# A minibinder against a sugar transporter subunit

A histidine sits on a strand in our site, with a loop phenylalanine nearby and a helix bearing leucines and arginines alongside. The target is PTS sugar transporter subunit IIA from Pediococcus.

Target sequence: MDSDVKCAAFIDVKVAPQKEAALATTAELLANQWSIDGKELYTSFVNREAESSTGFGDGIAIPHAKVSGLEAPVVGILTYADPVEWAAIDEQPVSLAIALIVPTKADQVHLRLLSKLARKLVDHDYAEGLRRSAHDAAQLTKQVQQALAE

Our starting minibinder, 94 residues long: DDEELEEEFEEAEEEFEKIEAFFNADYEGFSEEEREEFEEFAEKIFEQAKEVFESYKNSKDEFFKKVIKLIFANAMLIIELARYFEEYEKEKNQ

Here is the predicted structure of the unmutated complex.
């Protein structure tokens, strides 16, 4: 069930090194991928970031959003060609984003999937494994789907 | 002290499990006591996250990094819980 979450990976995405510019490009790519409202997605990402940074450390961020018009959760996996300032907990720039997008009113699913990702990212070896796979879209997708299936 | 850091990790793990219990429960509204309990718990999590971030942000110890990440995970999840409960209460009162 959670192992069936649709993922799409985008490698070496070029963005300005600011979080807002990275989120704008990220929202555009993912909105096009799943035919959702890009302005709503961008606004949802930014509103969540305003609460606190989603920069988890080890060069990884997990921006997340709820949007209308989506039937089931999806995950975008992006590597940025240049590191992005994200105000992460370890003050390191972000080169890998795992963007979790869920339908509005799917709050328990949202929380469940987010907790699975967060628990795995606490594990340094898992996080480093993702970073070592940064140029391999299929491997990144597999590793993220495995975390969501746990 | 390694013992102190291990105690912080165990506390953070217990807090993570409590957060999961909150979002796995099918709440149909807050009793007054439940609202107070949640608010006190959330405040504790945010204060813990702030203190640990300020005290330890430059540490290179791998176990300490694991503890920081778990506390950060707790803070991130409690934000999402708070947003969920606010939305639920708003819709219930319409």
């Amino acid at each position: 069930m959670d192992s069936d979450v649709k993922c799409a990976a985008f490698i070496d995405v070029k963005v300005a090194p600011q979080k807002e510019a990275a989120l704008a490009t990220t929202a555009e790519l993912l909105a096009n991928q799943w035919s959702i409202d890009g302005k709503e997605l961008y606004t949802s990402f930014v509103n969540r970031e305003a609460e606190s940074s989603t920069g988890f450390g080890d060069g990884i961020a997990i921006p997340h959003a709820k949007v209308s018009g989506l039937e089931a959760p999806v995950v975008g996996i992006l590597t940025y060609a240049d590191p992005v300032e994200w105000a992460a907990i370890d003050e390191q720039p972000v080169s890998l984003a795992i963007a979790l997008i869920v339908p509005t009113k799917a709050d328990q699913v949202h929380l469940r999937l987010l907790s699975k990702l967060a628990r795995k990212l606490v594990d340094h070896d898992y996080a480093e494994g993702l970073r070592r796979s940064a140029h391999d879209a299929a491997q990144l997708t597999k590793q993220v789907q495995q975390a969501l299936a746990e | 002290d390694d013992e102190e850091l291990e105690e912080e990790f165990e506390e953070a793990e217990e807090e993570f499990e409590k957060i999961e219990a909150f979002f796995n429960a099918d709440y149909e509204g807050f009793s007054e006591e439940e609202r107070e309990e949640f608010e006190e718990f959330a405040e504790k999590i945010f204060e813990q996250a702030k203190e640990v971030f300020e005290s330890y942000k430059n540490s290179k110890d791998e176990f300490f990094k694991k503890v920081i990440k778990l506390i950060f995970a707790n803070a991130m999840l409690i934000i999402e819980l708070a947003r969920y409960f606010e939305e639920y209460e708003k819709e219930k009162n319409q």

Every structure and binding effect here is computed rather than measured, and may be mistaken. Each step mutates the best design so far, which we call the reference. Mutated positions are always the binder's, and the partners they touch are the target's.

## 1. Positions 53, 77 and 87

We change phenylalanine 53 to arginine, leucine 77 to lysine and glutamate 87 to arginine. Phe53 touches Ile89, Leu77 meets Leu114 and Ser115, and Glu87 pairs with Lys66.

These mutations would seem to leave predicted affinity about where it was, so the reference stays. Arg53 only grazes Ile89, but Lys77 hydrogen-bonds to Ser115 and Arg87 pairs with Asp107. Gains and losses may cancel.

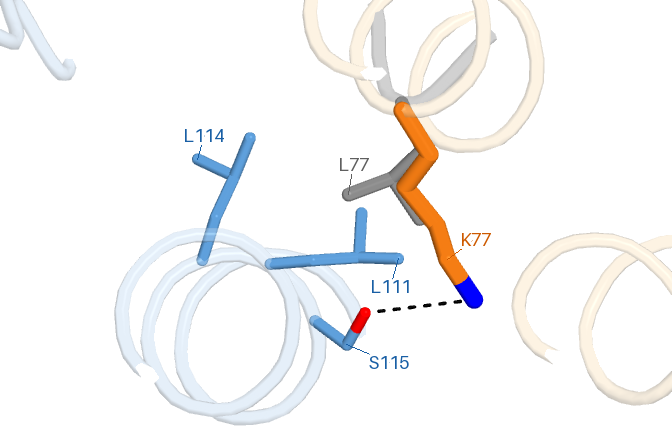
Leucine 77 to lysine by Leu111, Leu114 and Ser115, with the old side chain gray, the new orange and target residues blue. Throughout, dashed lines are the polar contacts of just the one model drawn; only those that persist from model to model count as bonds in the text.

## 2. Positions 66, 76 and 84

Next come lysine 66 to methionine, by Val122; methionine 76 to glutamate, among Ile62, His64 and Leu114; and tyrosine 84 to glutamine, against Asp107.

The prediction is a regression from the reference. Glu76 pairs with Arg48, while binder Glu80 loses its bonds to Arg48 and His64. A charge probably suits methionine's largely greasy pocket poorly.

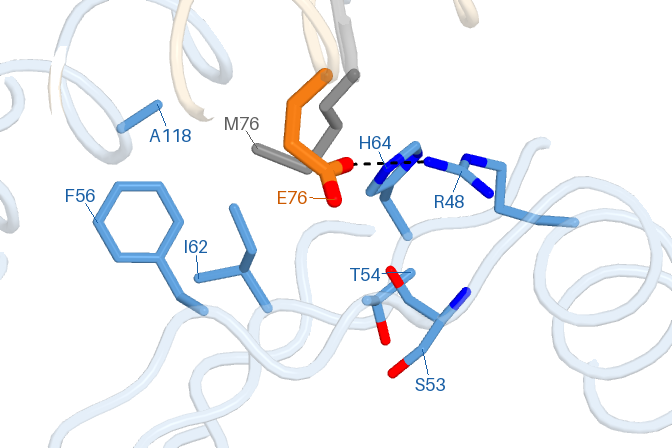
Methionine 76 to glutamate, with target Arg48, Ile62 and His64.

## 3. Positions 62, 69 and 81

We try glutamate 62 to serine, near His124; lysine 69 to tryptophan; and leucine 81 to isoleucine, on Leu111. Lys69 lies across Phe56 and Val122 and pairs with Asp58.

The binder is now expected to bind more loosely. Trp69 spreads over more surface but cannot form the salt bridge, which may contribute.

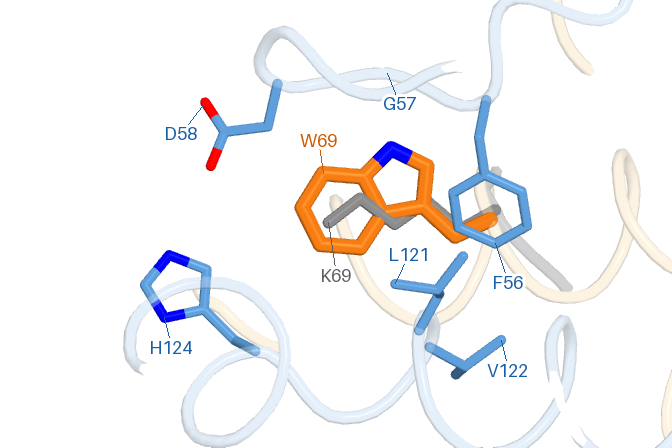
Lysine 69 to tryptophan, with target Phe56, Asp58 and Val122.

## 4. Positions 62, 80 and 83

We change glutamate 62 to methionine, glutamate 80 to aspartate and arginine 83 to asparagine. Glu62 grazes His124, Glu80 bonds to Arg48 and His64, and Arg83 lies against Arg48.

The modelled consequence is strengthened binding, and this becomes the reference. Met62 rests on His124, Asp80 keeps both bonds, and Asn83 hydrogen-bonds to Glu51. Removing a positive charge beside target Arg48 may help, though no mutation is isolated.

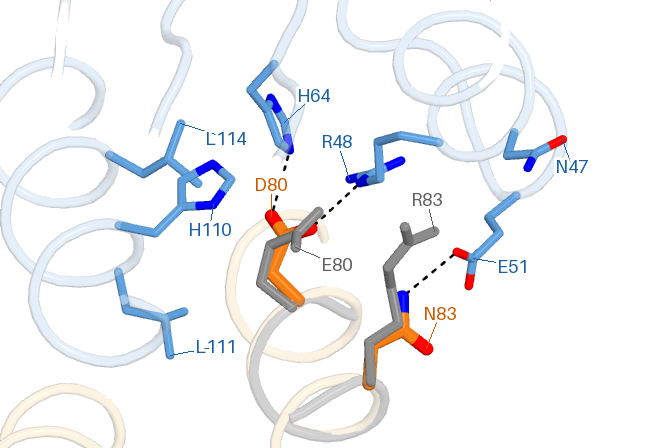
Glutamate 80 to aspartate and arginine 83 to asparagine, with target Arg48, Glu51 and His64.

## 5. Positions 16, 24 and 83

Now take phenylalanine 16 to valine, asparagine 24 to aspartate and asparagine 83 to aspartate. Phe16 covers Ser115 and Arg119; the asparagines hydrogen-bond to Arg112 and Glu51, respectively.

Adding these should, by prediction, weaken binding. Asp24 pairs with Arg112, but Val16 loses Ser115 and Asp83 faces negative Glu51. Lost packing and repulsion plausibly outweigh the new bridge.

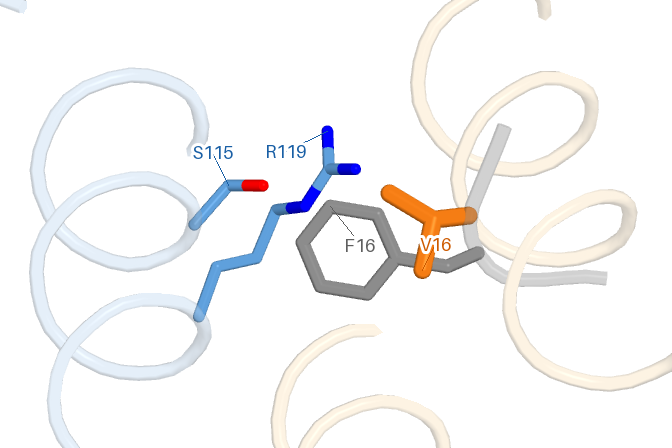
Phenylalanine 16 to valine, with target Ser115 and Arg119.

## 6. Positions 15, 24 and 83

Glutamate 15 to leucine, outside the interface, accompanies asparagine 24 to aspartate and asparagine 83 to aspartate, again at Arg112 and Glu51.

This variant shows reduced computed binding. Asp24 has no lasting partner, and Asp83 again faces Glu51. With binder Phe16 intact, suspicion falls on the aspartates.

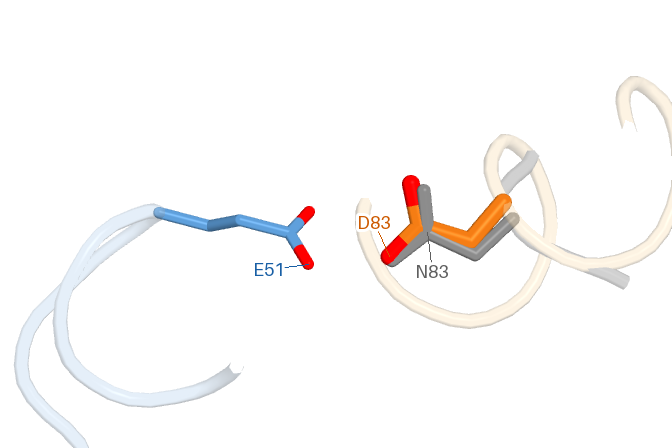
Asparagine 83 to aspartate, with target Glu51.

## 7. Positions 16, 53 and 72

We change phenylalanine 16 to isoleucine, phenylalanine 53 to asparagine and phenylalanine 72 to isoleucine. Phe16 covers Ser115 and Arg119, Phe53 touches Ile89, and Phe72 meets Gly55, Phe56 and Ile89.

Predicted affinity would seem to end up lower. Asn53 hydrogen-bonds to Glu91 and the Ile89 backbone, while Ile16 loses Ser115 and Ile72 loses Gly55. This step alone cannot separate their effects.

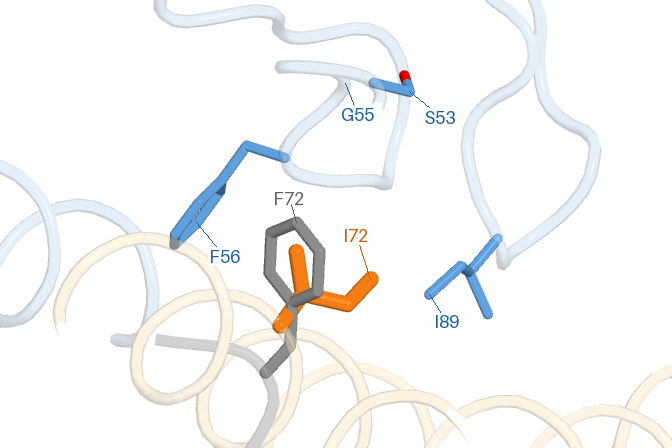
Phenylalanine 72 to isoleucine, with target Gly55, Phe56 and Ile89.

## 8. Positions 16, 25 and 53

We combine phenylalanine 16 to valine, at Ser115 and Arg119; alanine 25 to phenylalanine; and phenylalanine 53 to asparagine, at Ile89. Ala25, in a loop, bonds to Gln108 through its backbone.

We get a large predicted regression. Val16 loses Ser115, while Phe25 and Asn53 merely brush their partners. A bulky loop residue may compound the loss at position 16.

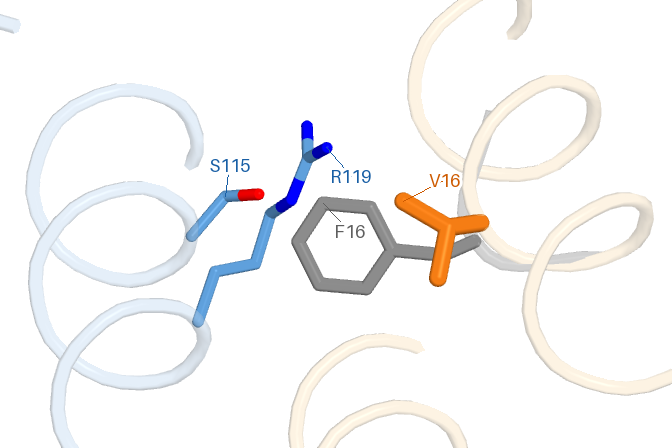
Phenylalanine 16 to valine, beside target Ser115 and Arg119.

## 9. Positions 70, 72 and 73

In the binder's third helix we make leucine 70 to phenylalanine, phenylalanine 72 to leucine and alanine 73 to glutamine. Leu70 touches Val122; the other two meet Phe56.

Afterwards, the binder is expected to bind far more loosely. It cannot be placed reliably on the target, so crowding at positions 70 and 73 is only a guess.

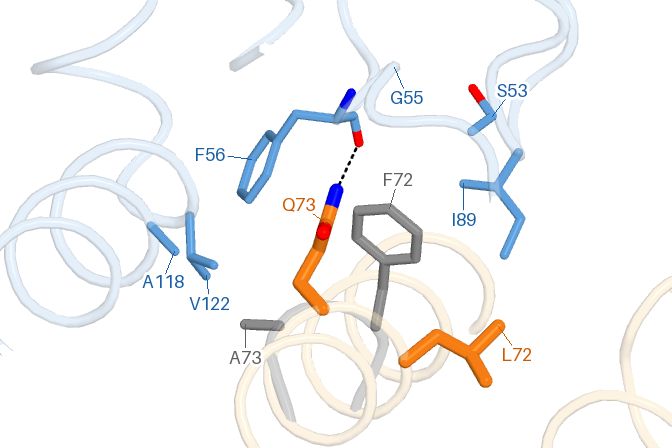
Phenylalanine 72 to leucine and alanine 73 to glutamine, with target Phe56, Ile89 and Val122.

## 10. Positions 31, 53 and 72

Serine 31 to threonine, in a noncontacting loop, joins phenylalanine 53 to asparagine and phenylalanine 72 to isoleucine. Both rings touch Ile89; Phe72 also meets Gly55 and Phe56.

The computed consequence is stronger binding, and all three carry forward. Asn53 bonds to Glu91 and the Ile89 backbone; Ile72 retains Phe56 and Ile89. Step 7 shares these two mutations, so losing binder Phe16 probably explains that setback, although Thr31 could matter.

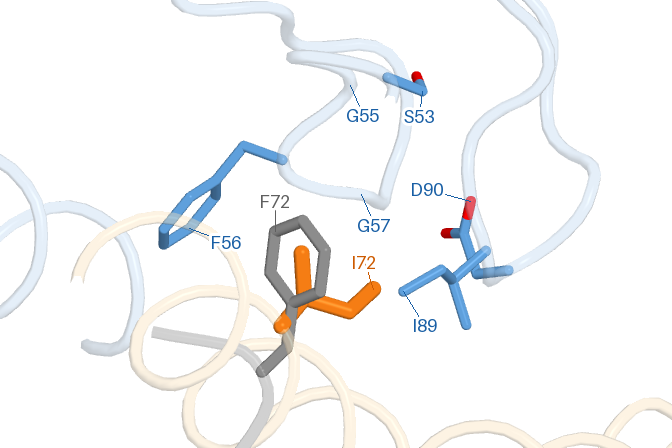
Phenylalanine 72 to isoleucine, with target Phe56, Ile89 and Asp90.

## 11. Positions 16, 23 and 72

We try phenylalanine 16 to tyrosine, at Ser115 and Arg119; phenylalanine 23 to leucine; and isoleucine 72 to valine, at Phe56 and Ile89. Phe23 covers Leu111, Arg112 and Ser115, its backbone bonding to Gln108.

The variant shows greatly reduced modelled binding. Tyr16 hydrogen-bonds to Ser115 and Val72 keeps its partners, but Leu23 retains only Leu111, making it the likeliest cause.

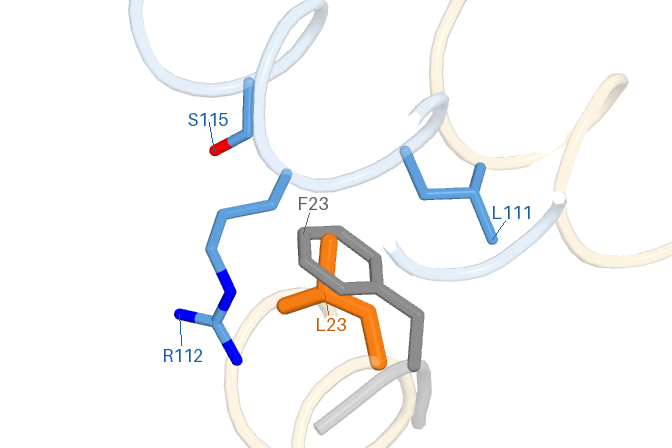
Phenylalanine 23 to leucine, with target Leu111, Arg112 and Ser115.

## 12. Positions 69, 80 and 84

Next are lysine 69 to glutamate, at Phe56, Leu121 and Val122; aspartate 80 to tyrosine, at Arg48, His64 and His110; and tyrosine 84 to arginine, at Asp107, Gln108 and Leu111.

These appear to leave predicted affinity far lower. No trustworthy arrangement emerges, so contacts cannot tell us why.

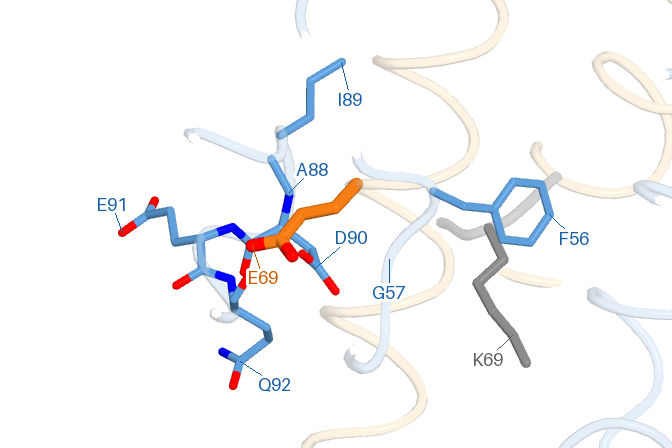
Lysine 69 to glutamate, overlaid on the reference's pose, with target Phe56, Ile89 and Glu91.

## 13. Positions 16, 24 and 46

We make phenylalanine 16 to isoleucine, at Ser115 and Arg119; asparagine 24 to aspartate, at Arg112; and phenylalanine 46 to leucine, at Ser52 and Ile89.

The computed verdict is a regression. Asp24 pairs with Arg112, but Ile16 loses Ser115 and Leu46 loses both partners, suggesting that the rings supply useful reach.

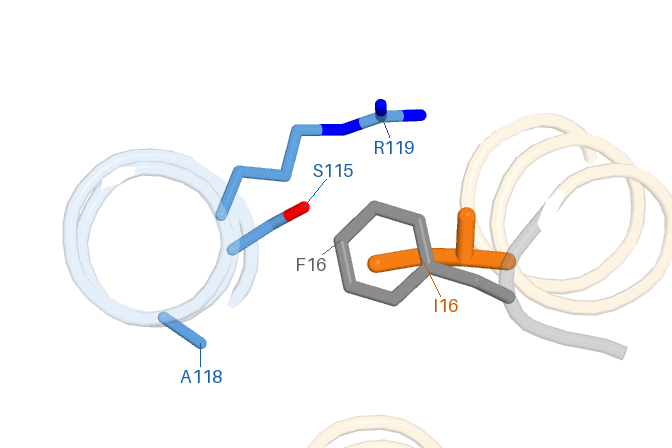
Phenylalanine 16 to isoleucine, with target Ser115, Ala118 and Arg119.

## 14. Positions 20, 65 and 87

We change glutamate 20 to phenylalanine, lysine 65 to histidine and glutamate 87 to arginine. Glu20 pairs with Arg119, Lys65 pairs with Asp58, and Glu87 grazes target Lys66.

The binder is then predicted to hold much more loosely. Phe20 lies on Ser115 and Arg119, His65 disengages, and Arg87 pairs with Asp107 near positive Lys66. The original bridges vanish and binder Phe16 and Phe23 lose contacts, perhaps displaced by the new ring.

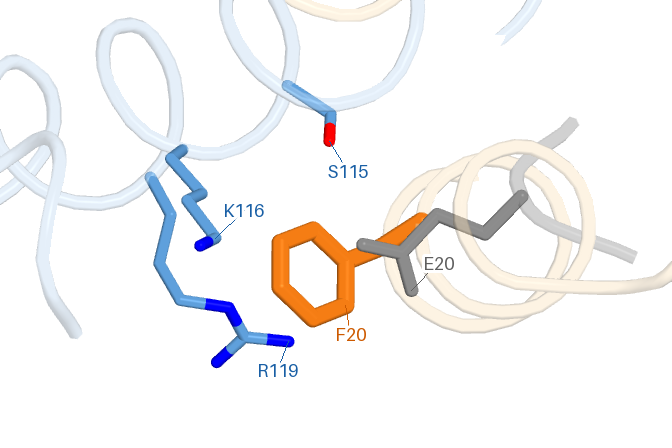
Glutamate 20 to phenylalanine, with target Ser115, Lys116 and Arg119.

## 15. Positions 72, 80 and 91

We try isoleucine 72 to threonine, at Phe56 and Ile89; aspartate 80 to asparagine, at Arg48, His64 and His110; and glutamate 91 to lysine, at Lys105.

The predicted consequence is greatly weakened binding. Asn80 keeps only His64, Lys91 disengages, and Thr72 sets a polar group against greasy partners. Lost salt bridges and poorer packing may both contribute.

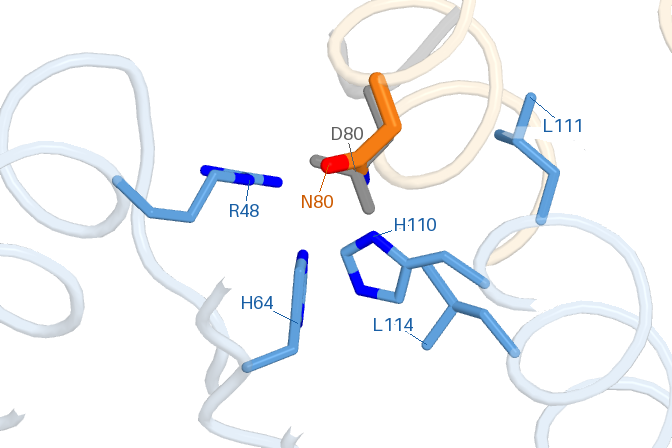
Aspartate 80 to asparagine, with target Arg48, His64 and His110.

## What this target wants

The best design comes from step 10, carrying Thr31, Asn53, Met62, Ile72, Asp80 and Asn83. It is predicted to bind better than the start, with a confidently modelled interface.

Final sequence: DDEELEEEFEEAEEEFEKIEAFFNADYEGFTEEEREEFEEFAEKIFEQAKEVNESYKNSKDMFFKKVIKLIIANAMLIIDLANYFEEYEKEKNQ

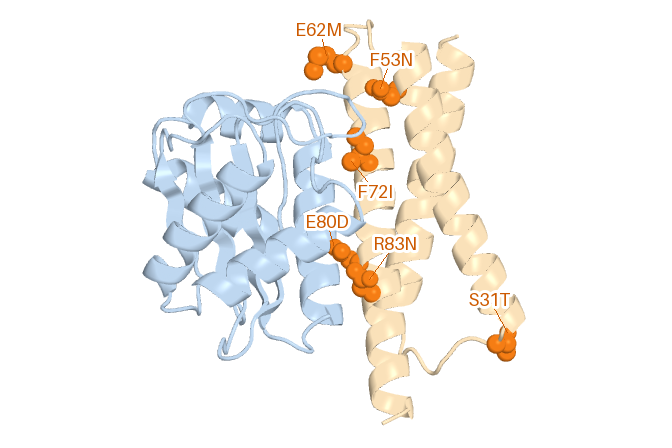
The final complex, target pale blue and binder pale orange, with side chains that differ from the start as orange spheres.

The predictions favor a third helix with nonpolar Ile72, Ala73 and Met76 around target Phe56, Lys69 alongside, and an acid at position 80 facing target Arg48 and His64. They favor Phe16 and Phe23 against the target helix bearing Ser115, with Glu20 pairing with target Arg119. Neutral asparagines suit binder positions 24, 53 and 83.

Because mutations come in groups, the warnings are inferences: avoid shrinking the rings at binder positions 16, 23 and 46, adding bulk at 25 or 73, charging 76, neutralizing 80, or placing an acid opposite target Glu51.